# Substitutions in a minibinder against a DUF4440 domain-containing protein

The target was a DUF4440 domain-containing protein from Geodermatophilaceae.

Target sequence: MSRSHVDALNATLTQALEKNDSGLLASIYSPDARLLPPGSDPATGQGIQAYWQSVMDMGVTGGRLETVSLEERDDLAVEEGRYEMQVGSEVVDEGKYVVVHRRQPDGDWKLAIDIWNSNQSPQTPPTG

Starting binder sequence: QEFSWELRLLIRIALARIRRMRKSGFSDEEIEREIRRFYDMAASKPNGEEAIRAFLRRLRRLR

This is the structural model for those sequences.
Amino acid sequence: MSRSHVDALNATLTQALEKNDSGLLASIYSPDARLLPPGSDPATGQGIQAYWQSVMDMGVTGGRLETVSLEERDDLAVEEGRYEMQVGSEVVDEGKYVVVHRRQPDGDWKLAIDIWNSNQSPQTPPTG
Amino acid sequence: QEFSWELRLLIRIALARIRRMRKSGFSDEEIEREIRRFYDMAASKPNGEEAIRAFLRRLRRLR
């Protein structure tokens, strides 16, 4: 069993950031998906696209995703990875994520739960 | 008082954006317009005044 579907979804995510296309980004999530970003309540439904649009409006233009491990059984896959958020070539945030992928009735895979945690400590104020 | 992760991220994005604009030769007017955009985004959020002060301190270092 190959992780090609995970790689394709991750490529679409970074492509959507680069194209400033929150609709494309939202399309990789299942209809009942939950997005769990740092410092926010879970986003669902239309809130997922709205969240990613707000990230793009701030100025994020890209990202890098690196899968660390993947465990897949039948219609479910759990991915652990590392991420960077980018403005141009500059990294503005980095951290780690866990994503639950689920095969849909039509056979396509989608993100069902997407949680990430920045390596930046909320206890450490920004330094000048 | 600590800033939310969202405000911290906004500050980092703003600094990265302004740095790139300066390096790329954008005019002072273009850069000022972008600074105002980030200011307005920060001011609309809880604790935005503190975030604005942090942004301005960091911006002075970018010169």
């Amino acid at each position: 069993m190959s992780r090609s579907h995970v790689d394709a979804l991750n490529a679409t995510l970074t492509q959507a950031l680069e194209k400033n296309d929150s609709g494309l980004l939202a399309s990789i999530y299942s209809p009942d998906a939950r997005l769990l970003p740092p410092g926010s309540d879970p986003a669902t439904g239309q809130g997922i696209q709205a969240y990613w649009q707000s990230v793009m409006d701030m100025g994020v233009t890209g990202g890098r995703l690196e899968t660390v491990s993947l465990e897949e059984r039948d219609d479910l896959a759990v991915e652990e990875g590392r991420y960077e958020m980018q403005v141009g070539s500059e990294v503005v945030d980095e951290g780690k994520y866990v994503v639950v992928h689920r095969r849909q009735p039509d056979g396509d895979w989608k993100l069902a739960i997407d949680i990430w945690n920045s390596n930046q400590s909320p206890q450490t104020p920004p330094t000048g | 008082q600590e800033f939310s992760w969202e405000l911290r991220l906004l500050i980092r994005i703003a600094l990265a954006r302004i740095r790139r604009m300066r390096k790329s030769g954008f005019s002072d007017e273009e850069i000022e317009r972008e600074i105002r955009r980030f200011y307005d985004m920060a001011a609309s959020k809880p604790n935005g005044e503190e975030a604005i002060r942090a942004f301005l301190r960091r911006l002075r270092r970018l010169r």

All structures and outcomes below were computed, and none was measured.

## E6S, R19H and R20H

Predicted affinity for this variant was compromised. The binder's Glu6 had hydrogen-bonded to target Ser40, and its Arg19 had formed a salt bridge with target Glu90. Ser6 only grazed target Met58, and neither histidine held a steady contact. Hydrophobic packing also shifted along the binder's first helix, so the loss could not be assigned to any one interaction.

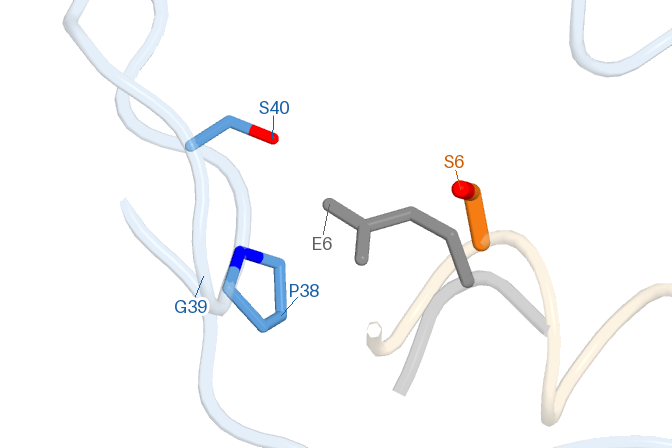
E6S with target Pro38, Gly39 and Ser40, showing the old side chain in gray, the new one in orange and target residues in blue. Each close-up shows one of several predicted models, with close polar atoms joined by dashes; the text counts only contacts that most of the models share.

## W5L, L9I and A16M

With these substitutions, the binder was predicted to bind far more loosely. In the parent sequence, Trp5 lay against target Pro38, Asp93 and Ser118, Leu9 against target Val92, and Ala16 against target Val87 and Glu90. The variant could not be placed reliably on the target. All the new side chains were hydrophobic, which suggested that shape mattered as well as hydrophobicity.

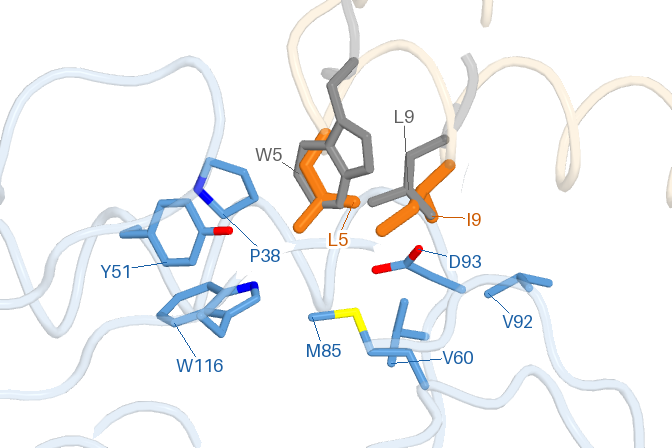
W5L and L9I with nearby target residues, including Pro38, Val92, Asp93 and Trp116.

## W5R

The W5R variant was expected to bind more weakly than the parent sequence. The binder's Arg5 still reached target Pro38 and Ser118 but lost the contact with Asp93, despite their opposite charges. A flexible, charged chain was probably a poor replacement for the broad aromatic face of tryptophan.

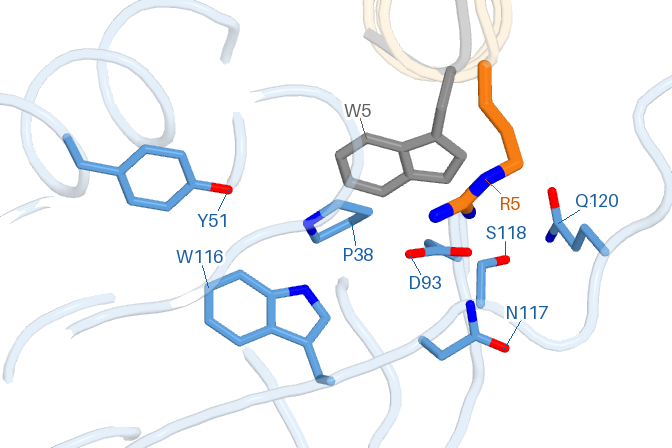
W5R among target residues including Pro38, Asp93, Trp116 and Ser118.

## I13D

Swapping in I13D gave a much weaker predicted binder. Ile13, in the binder's first helix, had rested on a largely nonpolar patch formed by target Met58, Gly59, Val60, Val87 and Val92. No dependable binding mode emerged with aspartate, plausibly because its carboxylate would have to shed water there without gaining a charged partner.

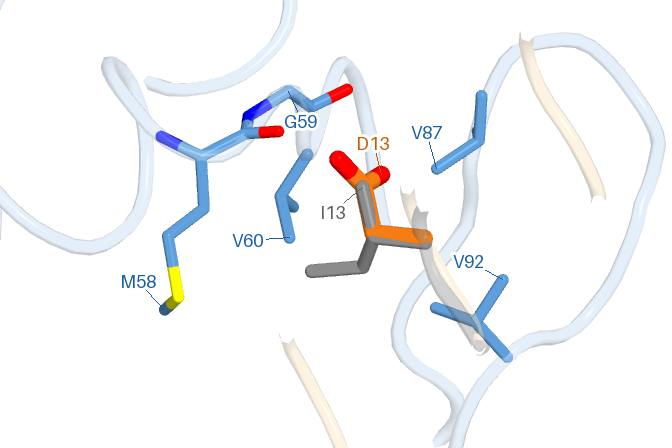
I13D laid onto the earlier design's pose, with target Met58, Gly59, Val60, Val87 and Val92.

## R8F

Compared with the parent sequence, the binder carrying R8F showed a loss of predicted affinity. Its Arg8 had only brushed target Ser121 and Pro122, whereas Phe8 packed against Gln120 and Pro122 in the same loop. The added packing brought no net benefit, and the contacts did not explain the loss.

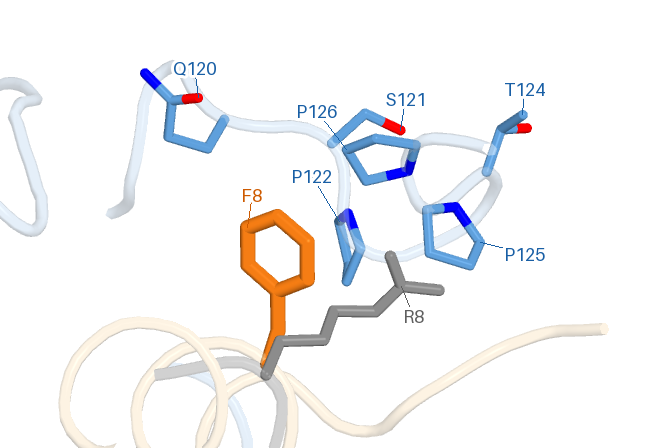
R8F beside target residues including Gln120, Ser121 and Pro122.

## E2Q, L10M and R12K

Predicted affinity was essentially unaltered, and the parent sequence was kept. The binder's Met10 met target Met58 as leucine had. Lys12 stayed against target Val92 and hydrogen-bonded to Gln120, while Gln2 gave up packing on target Gln123 for a faint contact with Pro122. The substitutions at binder positions 10 and 12 preserved hydrophobicity and charge respectively, which may explain the tolerance.

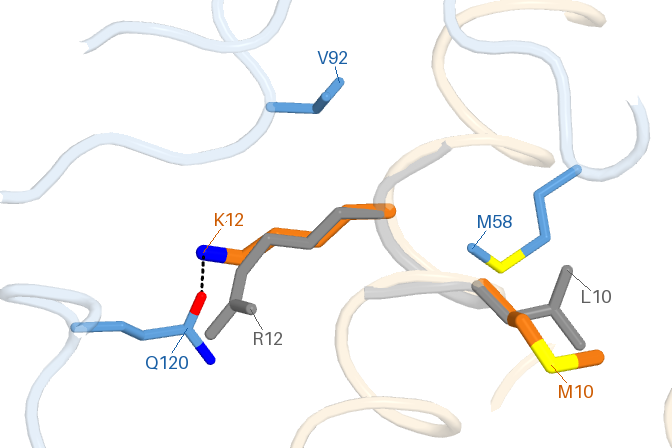
R12K and L10M with target Met58, Val92 and Gln120.

## E2N, L9V and R61L

Once these substitutions were made, the modelled binding was looser. Binder position 9 moved from target Val92 to Asp93, and the binder's Ile13 lost target Val60. Leu61 could not reproduce the hydrogen bond from Arg61 to the backbone of target Gly128, and Asn2 only skimmed target Pro122 and Gln123. Any of these changes could have contributed.

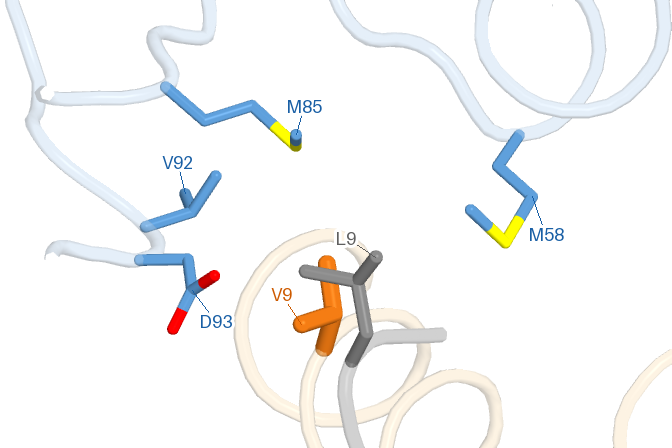
L9V with target Met58, Met85, Val92 and Asp93.

## L10F, I13L and A16E

This variant was expected to bind far more weakly than the parent sequence, and its position on the target was uncertain. The replaced binder residues had together covered the surface running from target Met58 through Val87 to Glu90. Phe10 or Leu13 may have fitted that surface poorly, and Glu16 may have been repelled by target Glu90, but their effects were not separated.

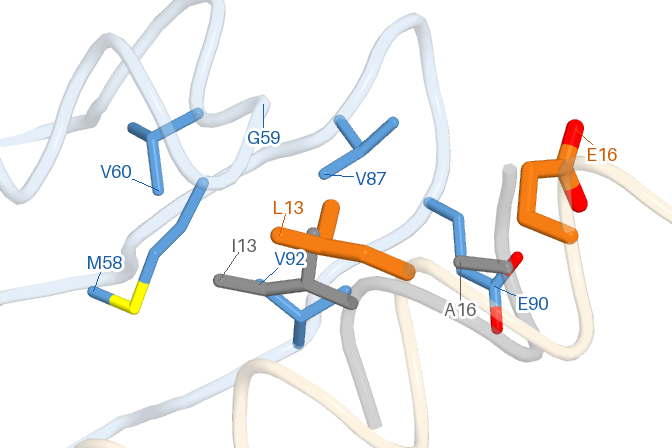
I13L and A16E with target residues including Met58, Val87, Glu90 and Val92.

## R19K

With R19K swapped in, the binder was predicted to bind much like the parent sequence, which was retained. Lys19 kept the positive charge but made only a marginal contact with target Glu90 in place of the salt bridge. A steady salt bridge therefore seemed dispensable, at least while a positive side chain remained nearby.

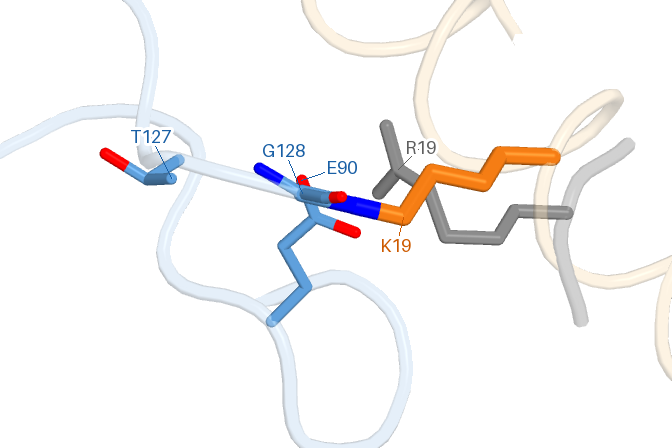
R19K with target Glu90, Thr127 and Gly128.

## R8Y, L9P and I13E

Relative to the parent sequence, this variant showed a large loss of computed affinity, with no trustworthy arrangement of the complex. Proline lacks a backbone amide hydrogen and could have distorted the binder's first helix where Leu9 had met target Val92. Glu13 also brought an acid to the position facing the target's nonpolar patch, echoing I13D. The effect of Tyr8 remained unknown.

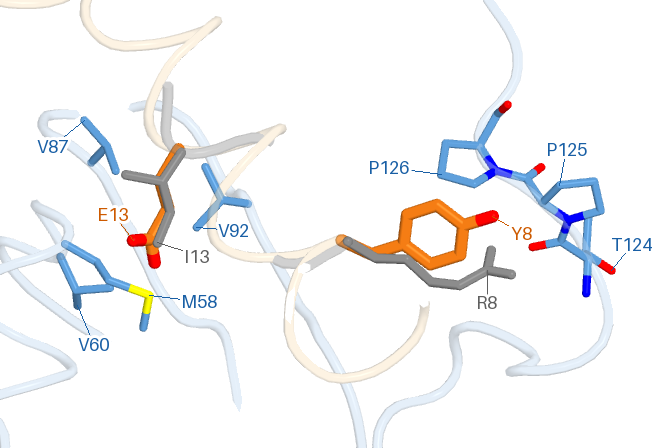
R8Y and I13E laid onto the earlier design's pose, with target residues including Met58, Val87, Val92 and Pro125.

## W5L, A16K and R61Q

Predicted affinity was severely compromised, and the binder again had no reliable placement. Leu5 removed the aromatic ring beside target Pro38, Asp93 and Ser118, while Lys16 put a long chain where alanine had sat against target Val87 and Glu90. The earlier variant with W5L had also enlarged binder position 16, so neither change could be singled out, nor could R61Q be excluded.

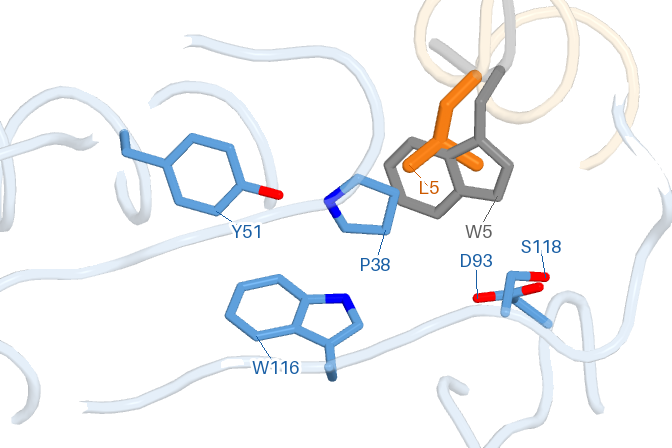
W5L laid onto the earlier design's pose, with target Pro38, Tyr51, Asp93, Trp116 and Ser118.

## E2Q, R20E and F38L

With this combination, the binder was predicted to hold the target more loosely. Gln2 lost the packing against target Gln123, and Glu20 lost the light contact that Arg20 had made with target Val87, Gly88 and Ser89. Binder position 38 grazed target Met58 both before and after. Charge reversal near target Glu90 was one possible cause, though these small contact changes did not settle it.

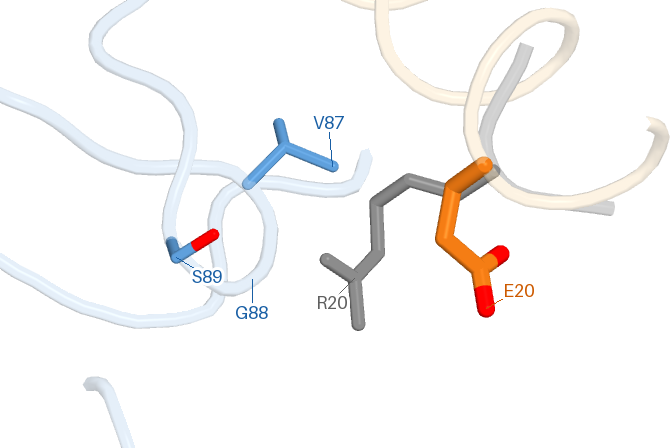
R20E beside target Val87, Gly88 and Ser89.

## E6T

The E6T variant was expected to bind about as tightly as the parent sequence and was not carried forward. The binder's Thr6 lightly touched target Pro38 and lacked the hydrogen bond from Glu6 to target Ser40. That bond apparently added little, as is common for polar contacts that compete with water.

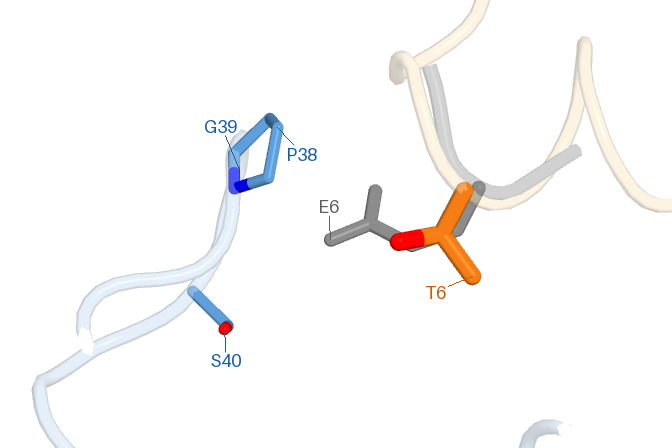
E6T beside target Pro38, Gly39 and Ser40.

## W5Y

Swapping in W5Y produced a stronger predicted binder, which became the parent sequence. Tyr5 preserved the packing against target Pro38, Asp93 and Ser118 and added hydrogen bonds to target Asp93 and Trp116. The binder's Leu9 also gained contact with target Met58. Tyrosine probably suited this site because it combined a flat ring with a hydroxyl able to both donate and accept hydrogen bonds.

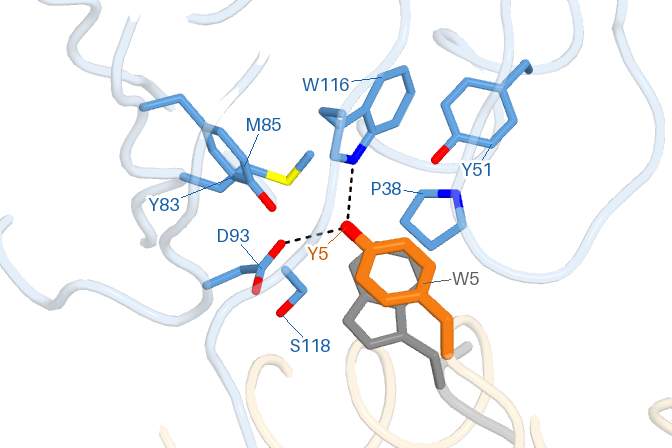
W5Y among target residues including Pro38, Asp93, Trp116 and Ser118.

## E2N, I13A and R61K

Compared with the parent sequence carrying Tyr5, this variant showed a gain in predicted affinity, and all three substitutions were carried forward. The binder's Asn2 packed against target Pro122 and Gln123, where Glu2 had reached only Pro122. Binder position 61 had no steady contact before or after.

Ala13 kept only target Met58 from the patch that isoleucine had covered, so that wider coverage was evidently not required. A small, helix-favoring residue may have let the helix settle better, but no variant tested I13A alone.

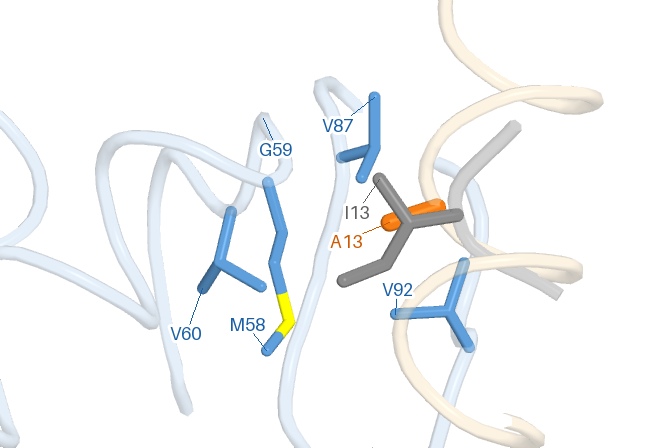
I13A with target Met58, Gly59, Val60, Val87 and Val92.

## L9V

Predicted affinity for L9V was reduced. In the new parent sequence, Leu9 lay against target Met58 and Met85. Val9 kept Met58 but exchanged Met85 for Asp93, and the binder's Ala13 lost its contact with target Met58. Valine was probably too short to span the two methionines, and it is also less favorable than leucine in a helix.

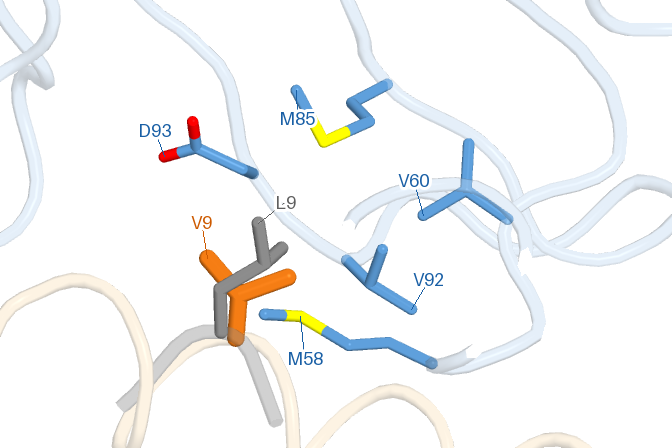
L9V with target Met58, Val60, Met85, Val92 and Asp93.

## Y5M

Once Y5M was introduced, the binder was predicted to bind far more loosely. Met5 still met target Pro38 and Ser118, but lost the packing on Asp93 and the hydrogen bonds to Asp93 and Trp116. This single substitution supported the inference that the site favored a ring with a polar tip over a flexible hydrophobic chain.

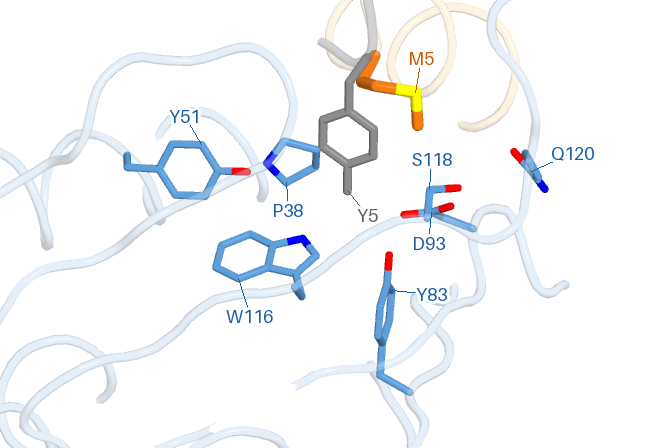
Y5M among target residues including Pro38, Asp93, Trp116 and Ser118.

## R22L

The R22L variant was expected to bind about as tightly as the parent sequence, which stayed in place. Position 22 lay in the binder's first helix, but neither arginine nor leucine made a lasting contact with the target, which probably explained why removing the charge mattered so little.

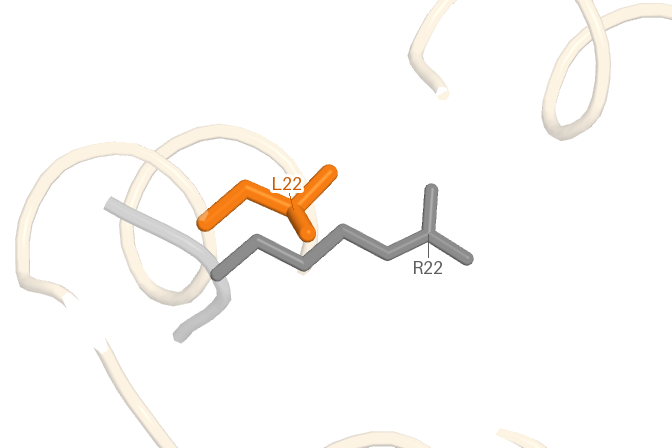
R22L, with no target residue close enough to be drawn.

## The final design

The best design carried E2N, W5Y, I13A and R61K. It was predicted to bind far better than the starting design, and its interface was modelled with confidence.

Final binder sequence: QNFSYELRLLIRAALARIRRMRKSGFSDEEIEREIRRFYDMAASKPNGEEAIRAFLRRLRKLR

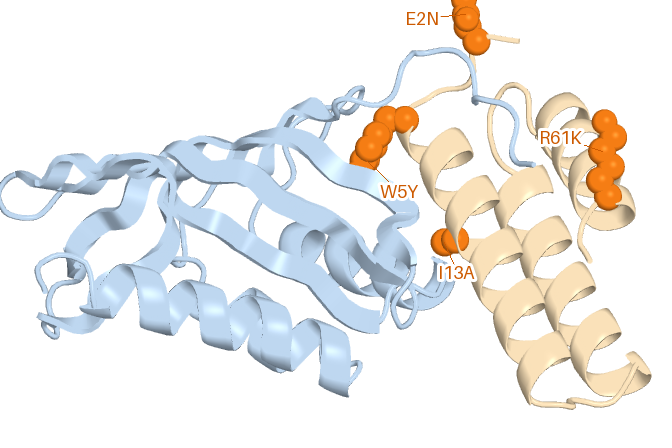
The whole final complex, with the target in pale blue, the binder in pale orange and the side chains that differ from the start as orange spheres.

## What the predictions favored

The binder's first helix carried most of the interface. The clearest preference was for tyrosine at position 5, packed against target Pro38, Asp93 and Ser118 and hydrogen-bonded to Asp93 and Trp116. Leucine was favored over valine at position 9, against target Met58 and Met85, with leucine or possibly methionine at position 10. The best design had alanine at positions 13 and 16, facing target Met58 and target Val87 and Glu90 respectively, although the evidence for small residues there came only from combined substitutions.

Around this core, the binder's Asn2, Phe3 backbone and Arg8 engaged the target loop from Ser121 to Gln123, while Arg37 and Met41 in its second helix met target Asp57 and Met58. The predictions tolerated lysine at binder positions 12 and 19, threonine at 6 and leucine at 22.

They disfavored arginine or methionine at binder position 5, phenylalanine at 8, valine at 9 and aspartate at 13. Leucine at 5, proline at 9, glutamate at 13 and larger side chains at 16 also looked best avoided, since each appeared only in combinations predicted to bind far more weakly.